Mutations in an antibody Fv against a DUF4258 protein

The target was the DUF4258 domain-containing protein from the Microgenomates group.

Target sequence: MVLKIIFTKHAKEVKFPLLAKHGFRLTEANVVVAINSPDHEDKDTEPPNVIASKSFDRRHVLRVVYKKEGDIIKVITFYPAEKGRYY

Starting Fv: VH: EVQLLESGGGLVQPGGSLRLSCAASGFPFEISGMSWVRQAPGKGLEWVSSIISGADLIYYADSVKGRFTISRDNSKNTLYLQMNSLRAEDTAVYYCARTPEFPRRPESATVVWGQGTTVTVSS VL: QAVLTQPASLSASPGASASLTCTLRSGISVGRKLIYWYQQKPGSPPQYLLRYLSDSDKQQGSGVPSRFSGSKDASANAGILLISGLQSEDEADYYCMIVHNNPEVFGGGTKLTVL

Structure prediction before any mutation:
């Protein structure tokens, strides 16, 4: 079974431009990698949402909040965080 | 340079409501995580609520869930806490704080606390 | 059941060092946790001191003297705030904080007395 990853309108149209405005050049590919190959997952804080974390530079991890709905994965939001803050 | 100023505290009867505000300046508020932390008289620090990733993620302490609502207005650089169904144990100094996020530079990750606003819930 | 445990009080002499511990609950490894430290003097809001993940990944708060430093004791599963060259103005309450399930989890605080 192959799961499709879909970004919400908010994630795609608000989050990427906002982060770029503040110097974070994150792409949809970065988010997809974090979902598929996370360094850490938190499934307990807001079920059914999953929070995936993946290192993307020396000081930061990319945190991605997503929800599995049947055969799709919906990206709710994402943000950069310090290494160690959440895991 | 970074400043947080809480307001809206006061004396209220049990079951009453208050709305706290926190005016922020000197940092990129719209991408910063923000929190409310309270301190009852003679007690330690107790986390109350956080709003992270803009307003995409909102968390509450179990003791306030269903009664308190955190929100923000990025156009006014202001954080809010709507407190309903207040109880005597909600009596505290309420601080707003920027959560320690690292958007780009080390100096932007400095954690800043406001001066606090006092909420007293008493008959 | 407390996520973070700090001793309620600690005393040390002027000019000495104080080692303030923040012990994480069993099941939470200190090695991967970024530990934040705050100072609070009577009648004032808390103030950020520093955060510590490792010797290569740490940050001192703005204006915080270098005699404040962070470390970890892995065998005790604890974060450490070291204050060297103690001065009378270091007398305060000290809190540790981590992210664990909730965005902010505070320790109970340690009252440091400088005598």
């Amino acid at each position: 079974m192959v799961l499709k990853i879909i970004f919400t309108k908010h994630a795609k149209e608000v989050k990427f431009p906002l982060l770029a405005k503040h110097g974070f050049r994150l792409t949809e590919a970065n988010v997809v990698v974090a979902i598929n190959s996370p360094d850490h997952e938190d499934k307990d804080t807001e079920p059914p949402n999953v929070i995936a974390s993946k290192s993307f530079d020396r000081r930061h991890v990319l945190r991605v909040v997503y929800k599995k709905e049947g055969d799709i994965i919906k990206v709710i939001t994402f943000y950069p965080a310090e290494k160690g803050r959440y895991y | 340079e970074v400043q947080l100023l809480e307001s809206g505290g006061g004396l209220v009867q049990p079951g009453g409501s208050l709305r706290l505000s926190c005016a922020a300046s000197g940092f990129p508020f719209e991408i910063s995580g923000m929190s409310w932390v309270r301190q009852a008289p003679g007690k330690g620090l107790e986390w109350v609520s956080s709003i992270i990733s803009g307003a995409d993620l909102i968390y509450y302490a179990d003791s306030v869930k269903g009664r308190f609502t955190i929100s923000r207005d990025n156009s006014k650089n202001t954080l809010y806490l709507q407190m309903n169904s207040l109880r005597a144990e909600d009596t505290a100094v309420y601080y707003c704080a920027r959560t320690p996020e690292f958007p780009r530079r080390p100096e932007s990750a400095t954690v800043v606390w406001g001066q606090g606003t006092t909420v007293t819930v008493s008959s | 059941q407390a996520v973070l445990t700090q001793p309620a009080s600690l005393s040390a002499s002027p000019g000495a060092s104080a080692s303030l511990t923040c012990t994480l609950r069993s099941g939470i490894s200190v090695g991967r946790k970024l530990i934040y430290w705050y100072q609070q003097k009577p009648g004032s809001p808390p103030q950020y001191l520093l955060r510590y993940l490792s010797d290569s990944d740490k940050q001192q708060g703005s204006g915080v003297p270098s005699r404040f430093s962070g470390s970890k004791d892995a065998s005790a599963n604890a974060g450490i705030l070291l204050i060297s060259g103690l001065q009378s103005e270091d007398e305060a309450d000290y809190y540790c904080m981590i992210v664990h399930n909730n965005p902010e989890v505070f320790g109970g605080g340690t009252k440091l007395t400088v005598l």

All structures and effects on binding described here were computed predictions, not measurements.

Mutant 1. H:D56Y changed an aspartate in CDR-H2 (H: and L: mark the binder's heavy and light chains, each numbered sequentially). H:Asp56 had hydrogen-bonded to target His10 and Thr77 and formed a salt bridge with target Lys15. The variant showed poorer predicted binding than the starting design, which remained the running best. The tyrosine lay against target Ile76 and Thr77 and hydrogen-bonded to Asn49, which probably did not repay the loss of the charge pair and the original hydrogen bonds.

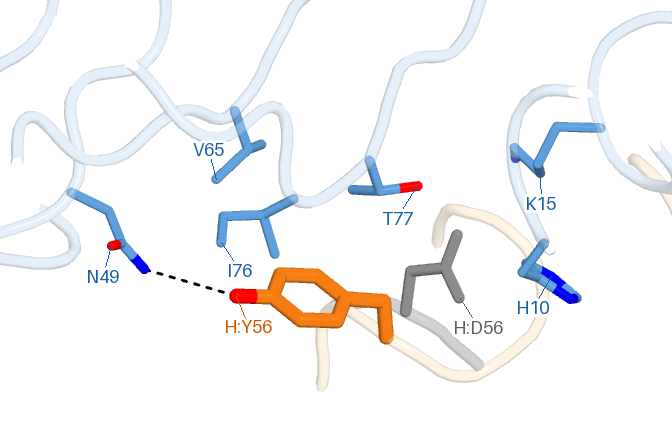
H:D56Y near target His10, Lys15, Asn49, Ile76 and Thr77, with the old side chain gray, the new one orange and target residues blue. Dashes in these pictures mark polar contacts in a single prediction; only those that persist from model to model count as bonds in the text.

Mutant 2. H:I52L altered a CDR-H2 isoleucine that rested on target Tyr79. Following this mutation, the binder was expected to hold the target less tightly, so isoleucine stayed. Leucine found no lasting contact. The two residues are the same size but branch at different carbons, which suggests that shape mattered here as well as hydrophobicity.

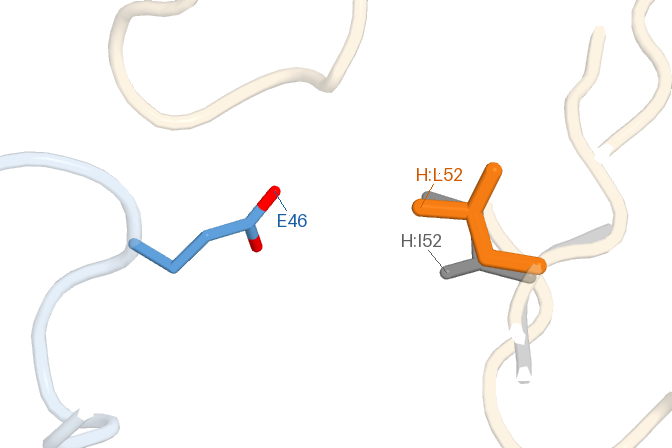
H:I52L near target Glu46, with the old binder laid onto the new pose.

Mutant 3. H:G54V added a side chain at a CDR-H2 glycine that had no stable contact with the target. Affinity was estimated to be higher than that of the running best, and the mutation was carried forward. The valine packed against target Leu19, and its backbone hydrogen-bonded to target Lys15. H:Ser53 gave up its contacts, while H:Ala55 engaged target Thr77 and Tyr79 and H:Glu101 gained a backbone hydrogen bond with target Glu82. Covering a hydrophobic patch and reseating the loop may both have helped.

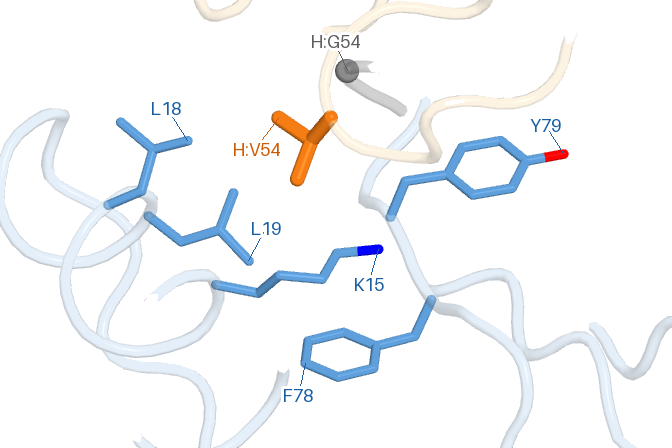
H:G54V with target Lys15, Leu18, Leu19, Phe78 and Tyr79.

Mutant 4. H:R104K replaced a CDR-H3 arginine that lay against target Gly23 and Phe24 and hydrogen-bonded to the Gly23 backbone. With this mutation, modelled affinity matched the running best, and arginine was retained. Lysine kept the hydrogen bond and the Phe24 contact, so either long, positive side chain seemed able to serve.

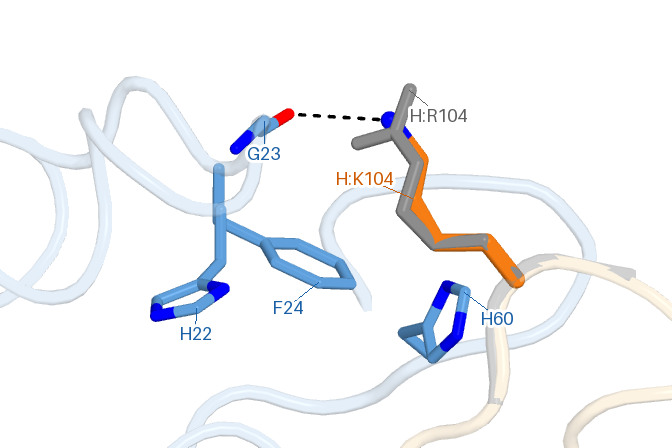
H:R104K with target His22, Gly23, Phe24 and His60.

Mutant 5. L:V99E put an acid in place of a CDR-L3 valine that sat against target Arg85 and Tyr86. The computed call was far worse, and the mutation was dropped. Glutamate still touched Tyr86, but it lost Arg85 and formed no salt bridge with it. A likely cost was taking a charged group out of water without giving it a partner.

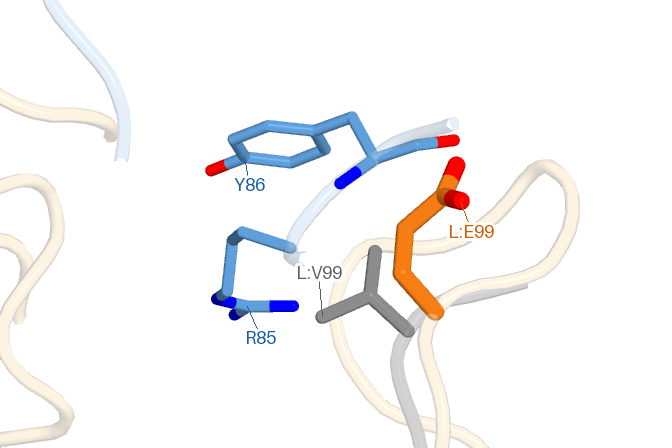
L:V99E with target Arg85 and Tyr86.

Mutant 6. L:Y36Q exchanged a CDR-L1 tyrosine that, in the running best, hydrogen-bonded to target Arg85. The prediction was a worse binder, so tyrosine stayed. Glutamine only grazed Arg85, and nearby L:Leu34 lost its packing with target Glu82 and its backbone hydrogen bond with Gly84. The rigid ring probably supplied both reach and support for its neighbour.

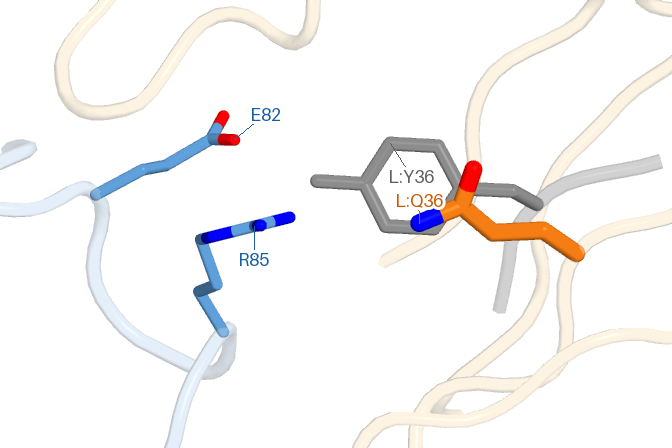
L:Y36Q with target Glu82 and Arg85.

Mutant 7. H:Y59R changed a CDR-H2 tyrosine that leaned on target Glu46 and hydrogen-bonded to it. The variant showed essentially unchanged binding in the prediction and was not adopted. Arginine made a salt bridge with Glu46, apparently an even trade for the hydrogen bond. Charge pairs often add little when water competes for both partners.

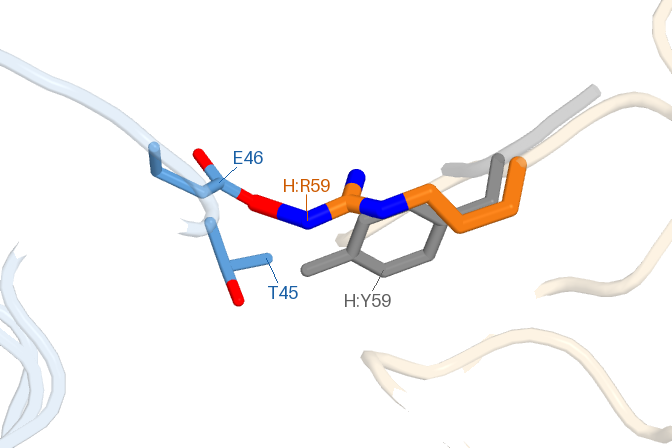
H:Y59R with target Thr45 and Glu46.

Mutant 8. L:S56F enlarged a CDR-L2 serine that had no persistent target contact. After the mutation, the binder was expected to bind about as tightly as the running best, which kept its serine. The new residue hydrogen-bonded to target Arg58 through its backbone, while the ring seemed to find nothing to cover.

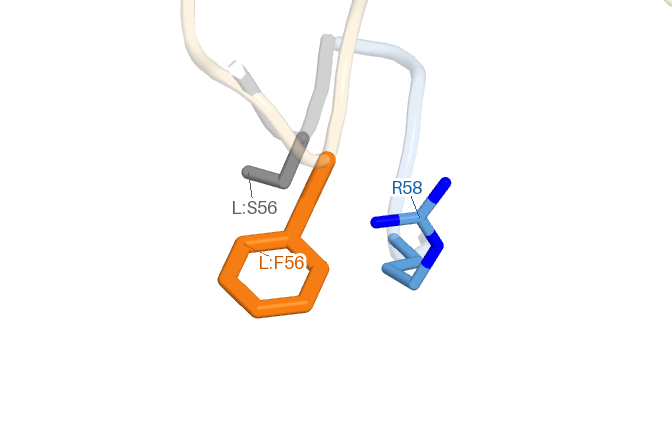
L:S56F with target Arg58.

Mutant 9. H:E30Y replaced a CDR-H1 glutamate that touched target Leu18, formed a salt bridge with Lys21 and hydrogen-bonded to His22. Estimated affinity was close to that of the running best, and glutamate remained. Tyrosine preserved only the Leu18 contact, suggesting that the polar links to this target helix contributed little net benefit.

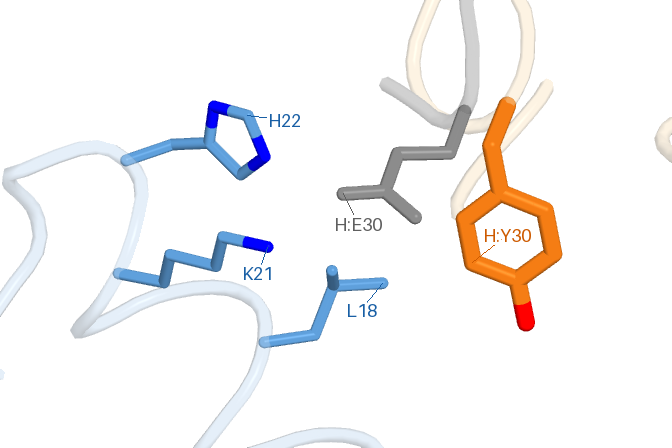
H:E30Y with target Leu18, Lys21 and His22.

Mutant 10. H:F102Y added a hydroxyl to a CDR-H3 phenylalanine nestled against target Phe24, Pro80 and Ala81. Predicted affinity decreased relative to the running best, and the mutation was set aside. Tyrosine touched the same residues, so the contacts did not explain the decline.

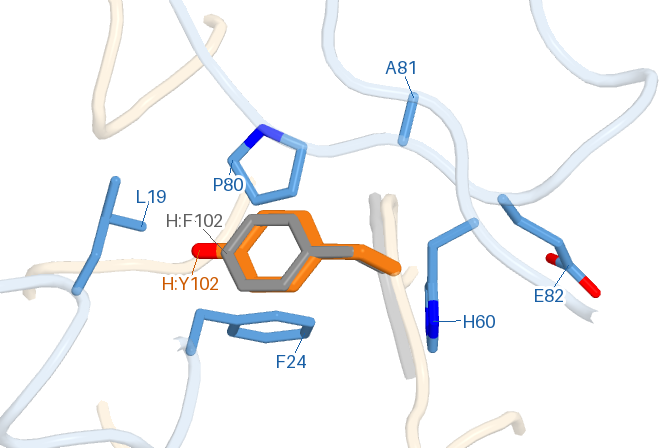
H:F102Y with target Phe24, Pro80 and Ala81.

Mutant 11. H:G33T placed threonine at a CDR-H1 glycine with no regular target contact. The computed call was better, and the mutation joined H:G54V in the running best. Threonine itself only brushed target Arg85, but H:Glu101 now packed against target Tyr86. The benefit may have been indirect, since replacing a flexible glycine can steady a loop and its neighbours.

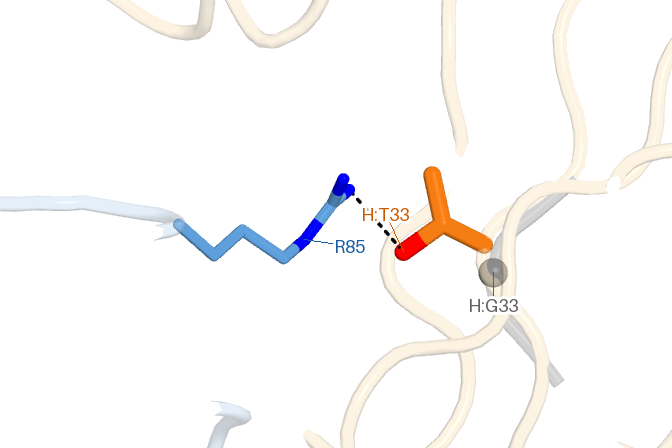
H:G33T with target Arg85.

Mutant 12. L:E104D shortened a CDR-L3 glutamate that had no consistent hold on the target. No appreciable change in binding was predicted, and glutamate was kept. Aspartate made no lasting contact either, so the swap probably had little to disturb.

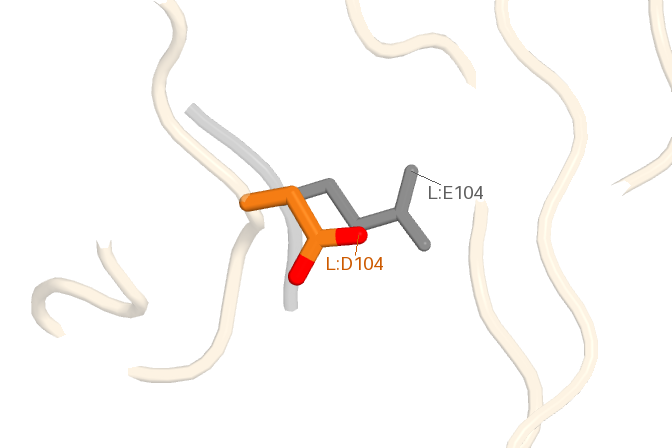
L:E104D, with no target residue close enough to be drawn.

Mutant 13. L:V99F put an aromatic ring in place of the CDR-L3 valine lying against target Arg85 and Tyr86. The variant showed poorer modelled binding and was discarded. Phenylalanine touched Arg85 but not Tyr86. In addition, L:Tyr36 lost its hydrogen bond to Arg85, and L:Asp57 its salt bridge with target Arg58. Taken with the glutamate result, this suggested a site suited to a compact, nonpolar side chain.

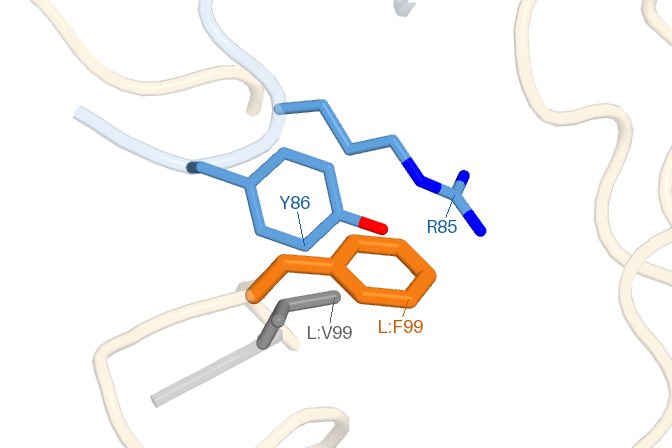
L:V99F with target Arg85 and Tyr86.

Mutant 14. H:I52W introduced tryptophan at the CDR-H2 isoleucine resting on target Tyr79. Following this mutation, the binder was predicted to bind much less tightly, and isoleucine again stayed. Tryptophan reached both target Tyr79 and Tyr86, but the backbone hydrogen bonds from H:Val54 to target Lys15 and from H:Ala55 to target Thr77 disappeared. Its bulk probably displaced the loop, a cost that renewed contacts from H:Asp56 did not offset.

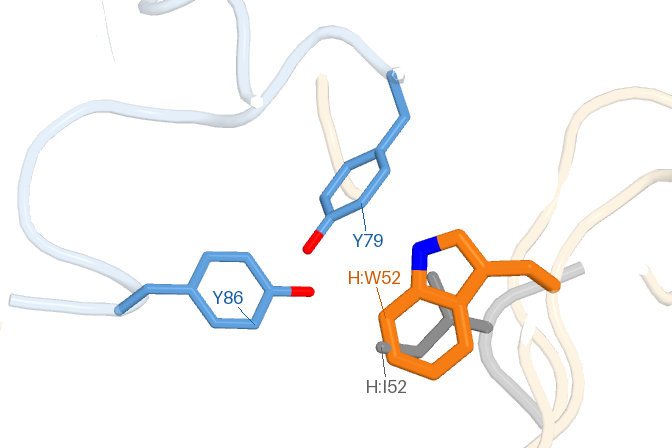
H:I52W with target Tyr79 and Tyr86.

Mutant 15. H:E30K reversed the charge of the CDR-H1 glutamate that contacted target Leu18, Lys21 and His22. Affinity was estimated to be near that of the running best, which was left as it was. Lysine had no settled target contact, although H:Pro28 gained packing against His22. As with tyrosine at this position, the salt bridge appeared dispensable.

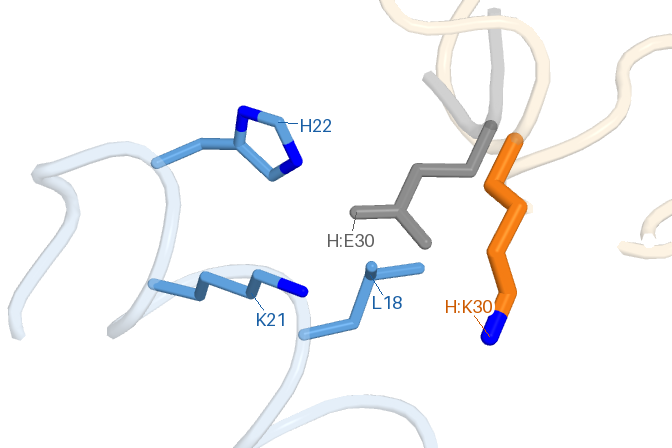
H:E30K with target Leu18, Lys21 and His22.

Mutant 16. H:F102D substituted a small acid for the CDR-H3 ring that lay against target Phe24, Pro80 and Ala81. Computed affinity was level with the running best, and phenylalanine was retained. Aspartate kept the Phe24 contact and hydrogen-bonded to target His60, which may have compensated for the lost packing. An aromatic ring therefore seemed optional here, though why tyrosine fared worse remained unclear.

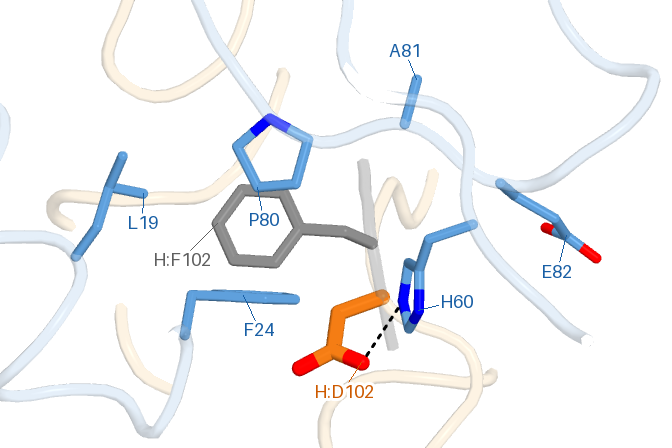
H:F102D with target Phe24, His60, Pro80 and Ala81.

Mutant 17. L:P103R replaced a CDR-L3 proline that only skimmed target Arg85. The predicted call was better, and the mutation was added to the running best. Arginine made just a glancing contact with target Thr45. However, L:Asn102 now packed against Thr45 and hydrogen-bonded to target Arg63, and L:Lys33 hydrogen-bonded to the Arg85 backbone. Removing proline's backbone constraint may have let the loop settle more favorably, outweighing contacts lost in CDR-H3 and at L:Leu34.

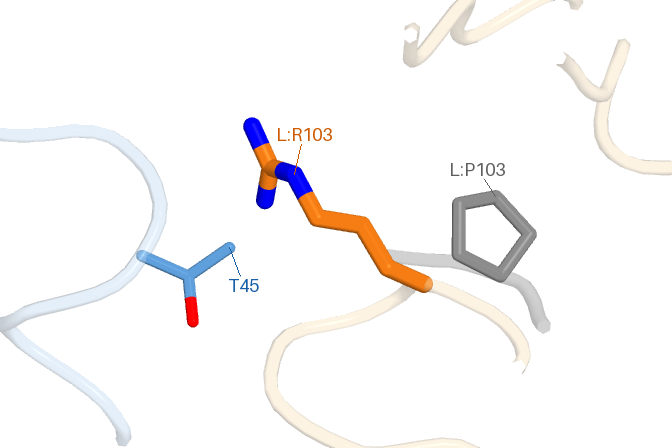
L:P103R with target Thr45.

Mutant 18. H:E101Q neutralized a CDR-H3 glutamate that formed a salt bridge with target Arg85, hydrogen-bonded to Tyr86, packed against both and paired backbone to backbone with target Glu82. The prediction was no real change in binding, and the mutation was not kept. Glutamine preserved the Tyr86 and Glu82 interactions, touched target Ala81 and hydrogen-bonded to the backbone of target Pro80. These additions plausibly balanced the lost salt bridge.

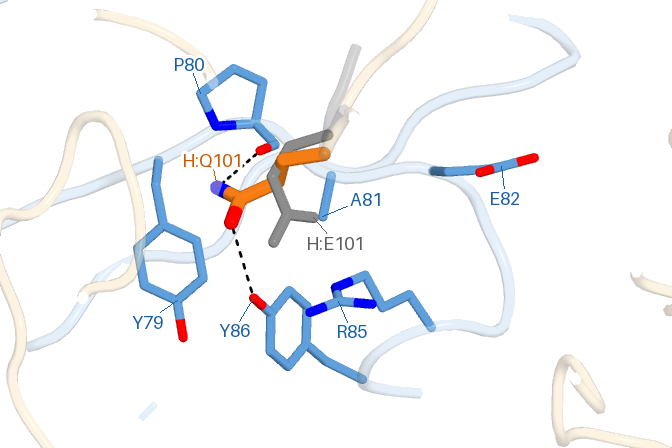
H:E101Q with target Pro80, Ala81, Glu82, Arg85 and Tyr86.

The best design overall was H:G33T/H:G54V/L:P103R. It was predicted to bind far better than the starting Fv, and its interface was modelled with confidence.

Final Fv: VH: EVQLLESGGGLVQPGGSLRLSCAASGFPFEISTMSWVRQAPGKGLEWVSSIISVADLIYYADSVKGRFTISRDNSKNTLYLQMNSLRAEDTAVYYCARTPEFPRRPESATVVWGQGTTVTVSS VL: QAVLTQPASLSASPGASASLTCTLRSGISVGRKLIYWYQQKPGSPPQYLLRYLSDSDKQQGSGVPSRFSGSKDASANAGILLISGLQSEDEADYYCMIVHNNREVFGGGTKLTVL

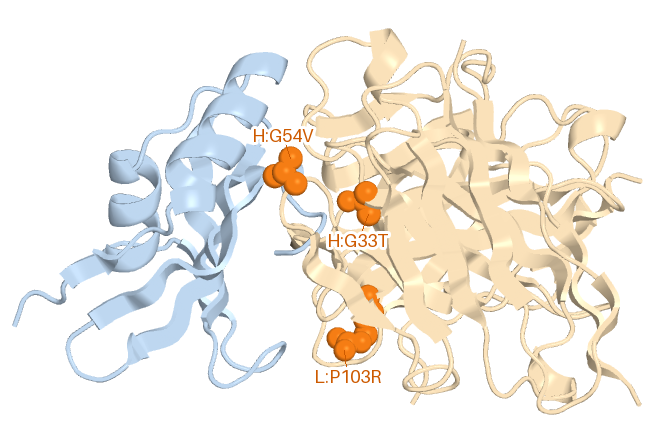
The whole final complex, with the target pale blue, the binder pale orange and side chains that differ from the start as orange spheres.

Against this target, the predictions favored a closely fitted CDR-H2 over target Leu18, Leu19, Thr77 and Tyr79. That meant modest, beta-branched hydrophobic residues at H:Ile52 and H:Val54, with the loop backbone placed to hydrogen-bond to target Lys15 and Thr77. Around target Arg85 and Tyr86, they favored compact, nonpolar L:Val99, the hydrogen-bonding reach of L:Tyr36, and either glutamate or glutamine at H:101. Threonine at H:33 and arginine at L:103 were preferred to glycine and proline, apparently for their effects on neighbouring residues.

Charge mattered less to predicted binding at H:30, H:59 and H:101, where salt bridges came or went with little effect. H:104 accepted either arginine or lysine, and H:102 either phenylalanine or aspartate. The predictions argued against leucine or tryptophan at H:52, an acid or a large ring at L:99, glutamine at L:36, tyrosine at H:102 and, in the starting design at least, tyrosine at H:56. The heaviest predicted penalties came from bulk beside target Tyr79 and from an unpaired acid against target Tyr86.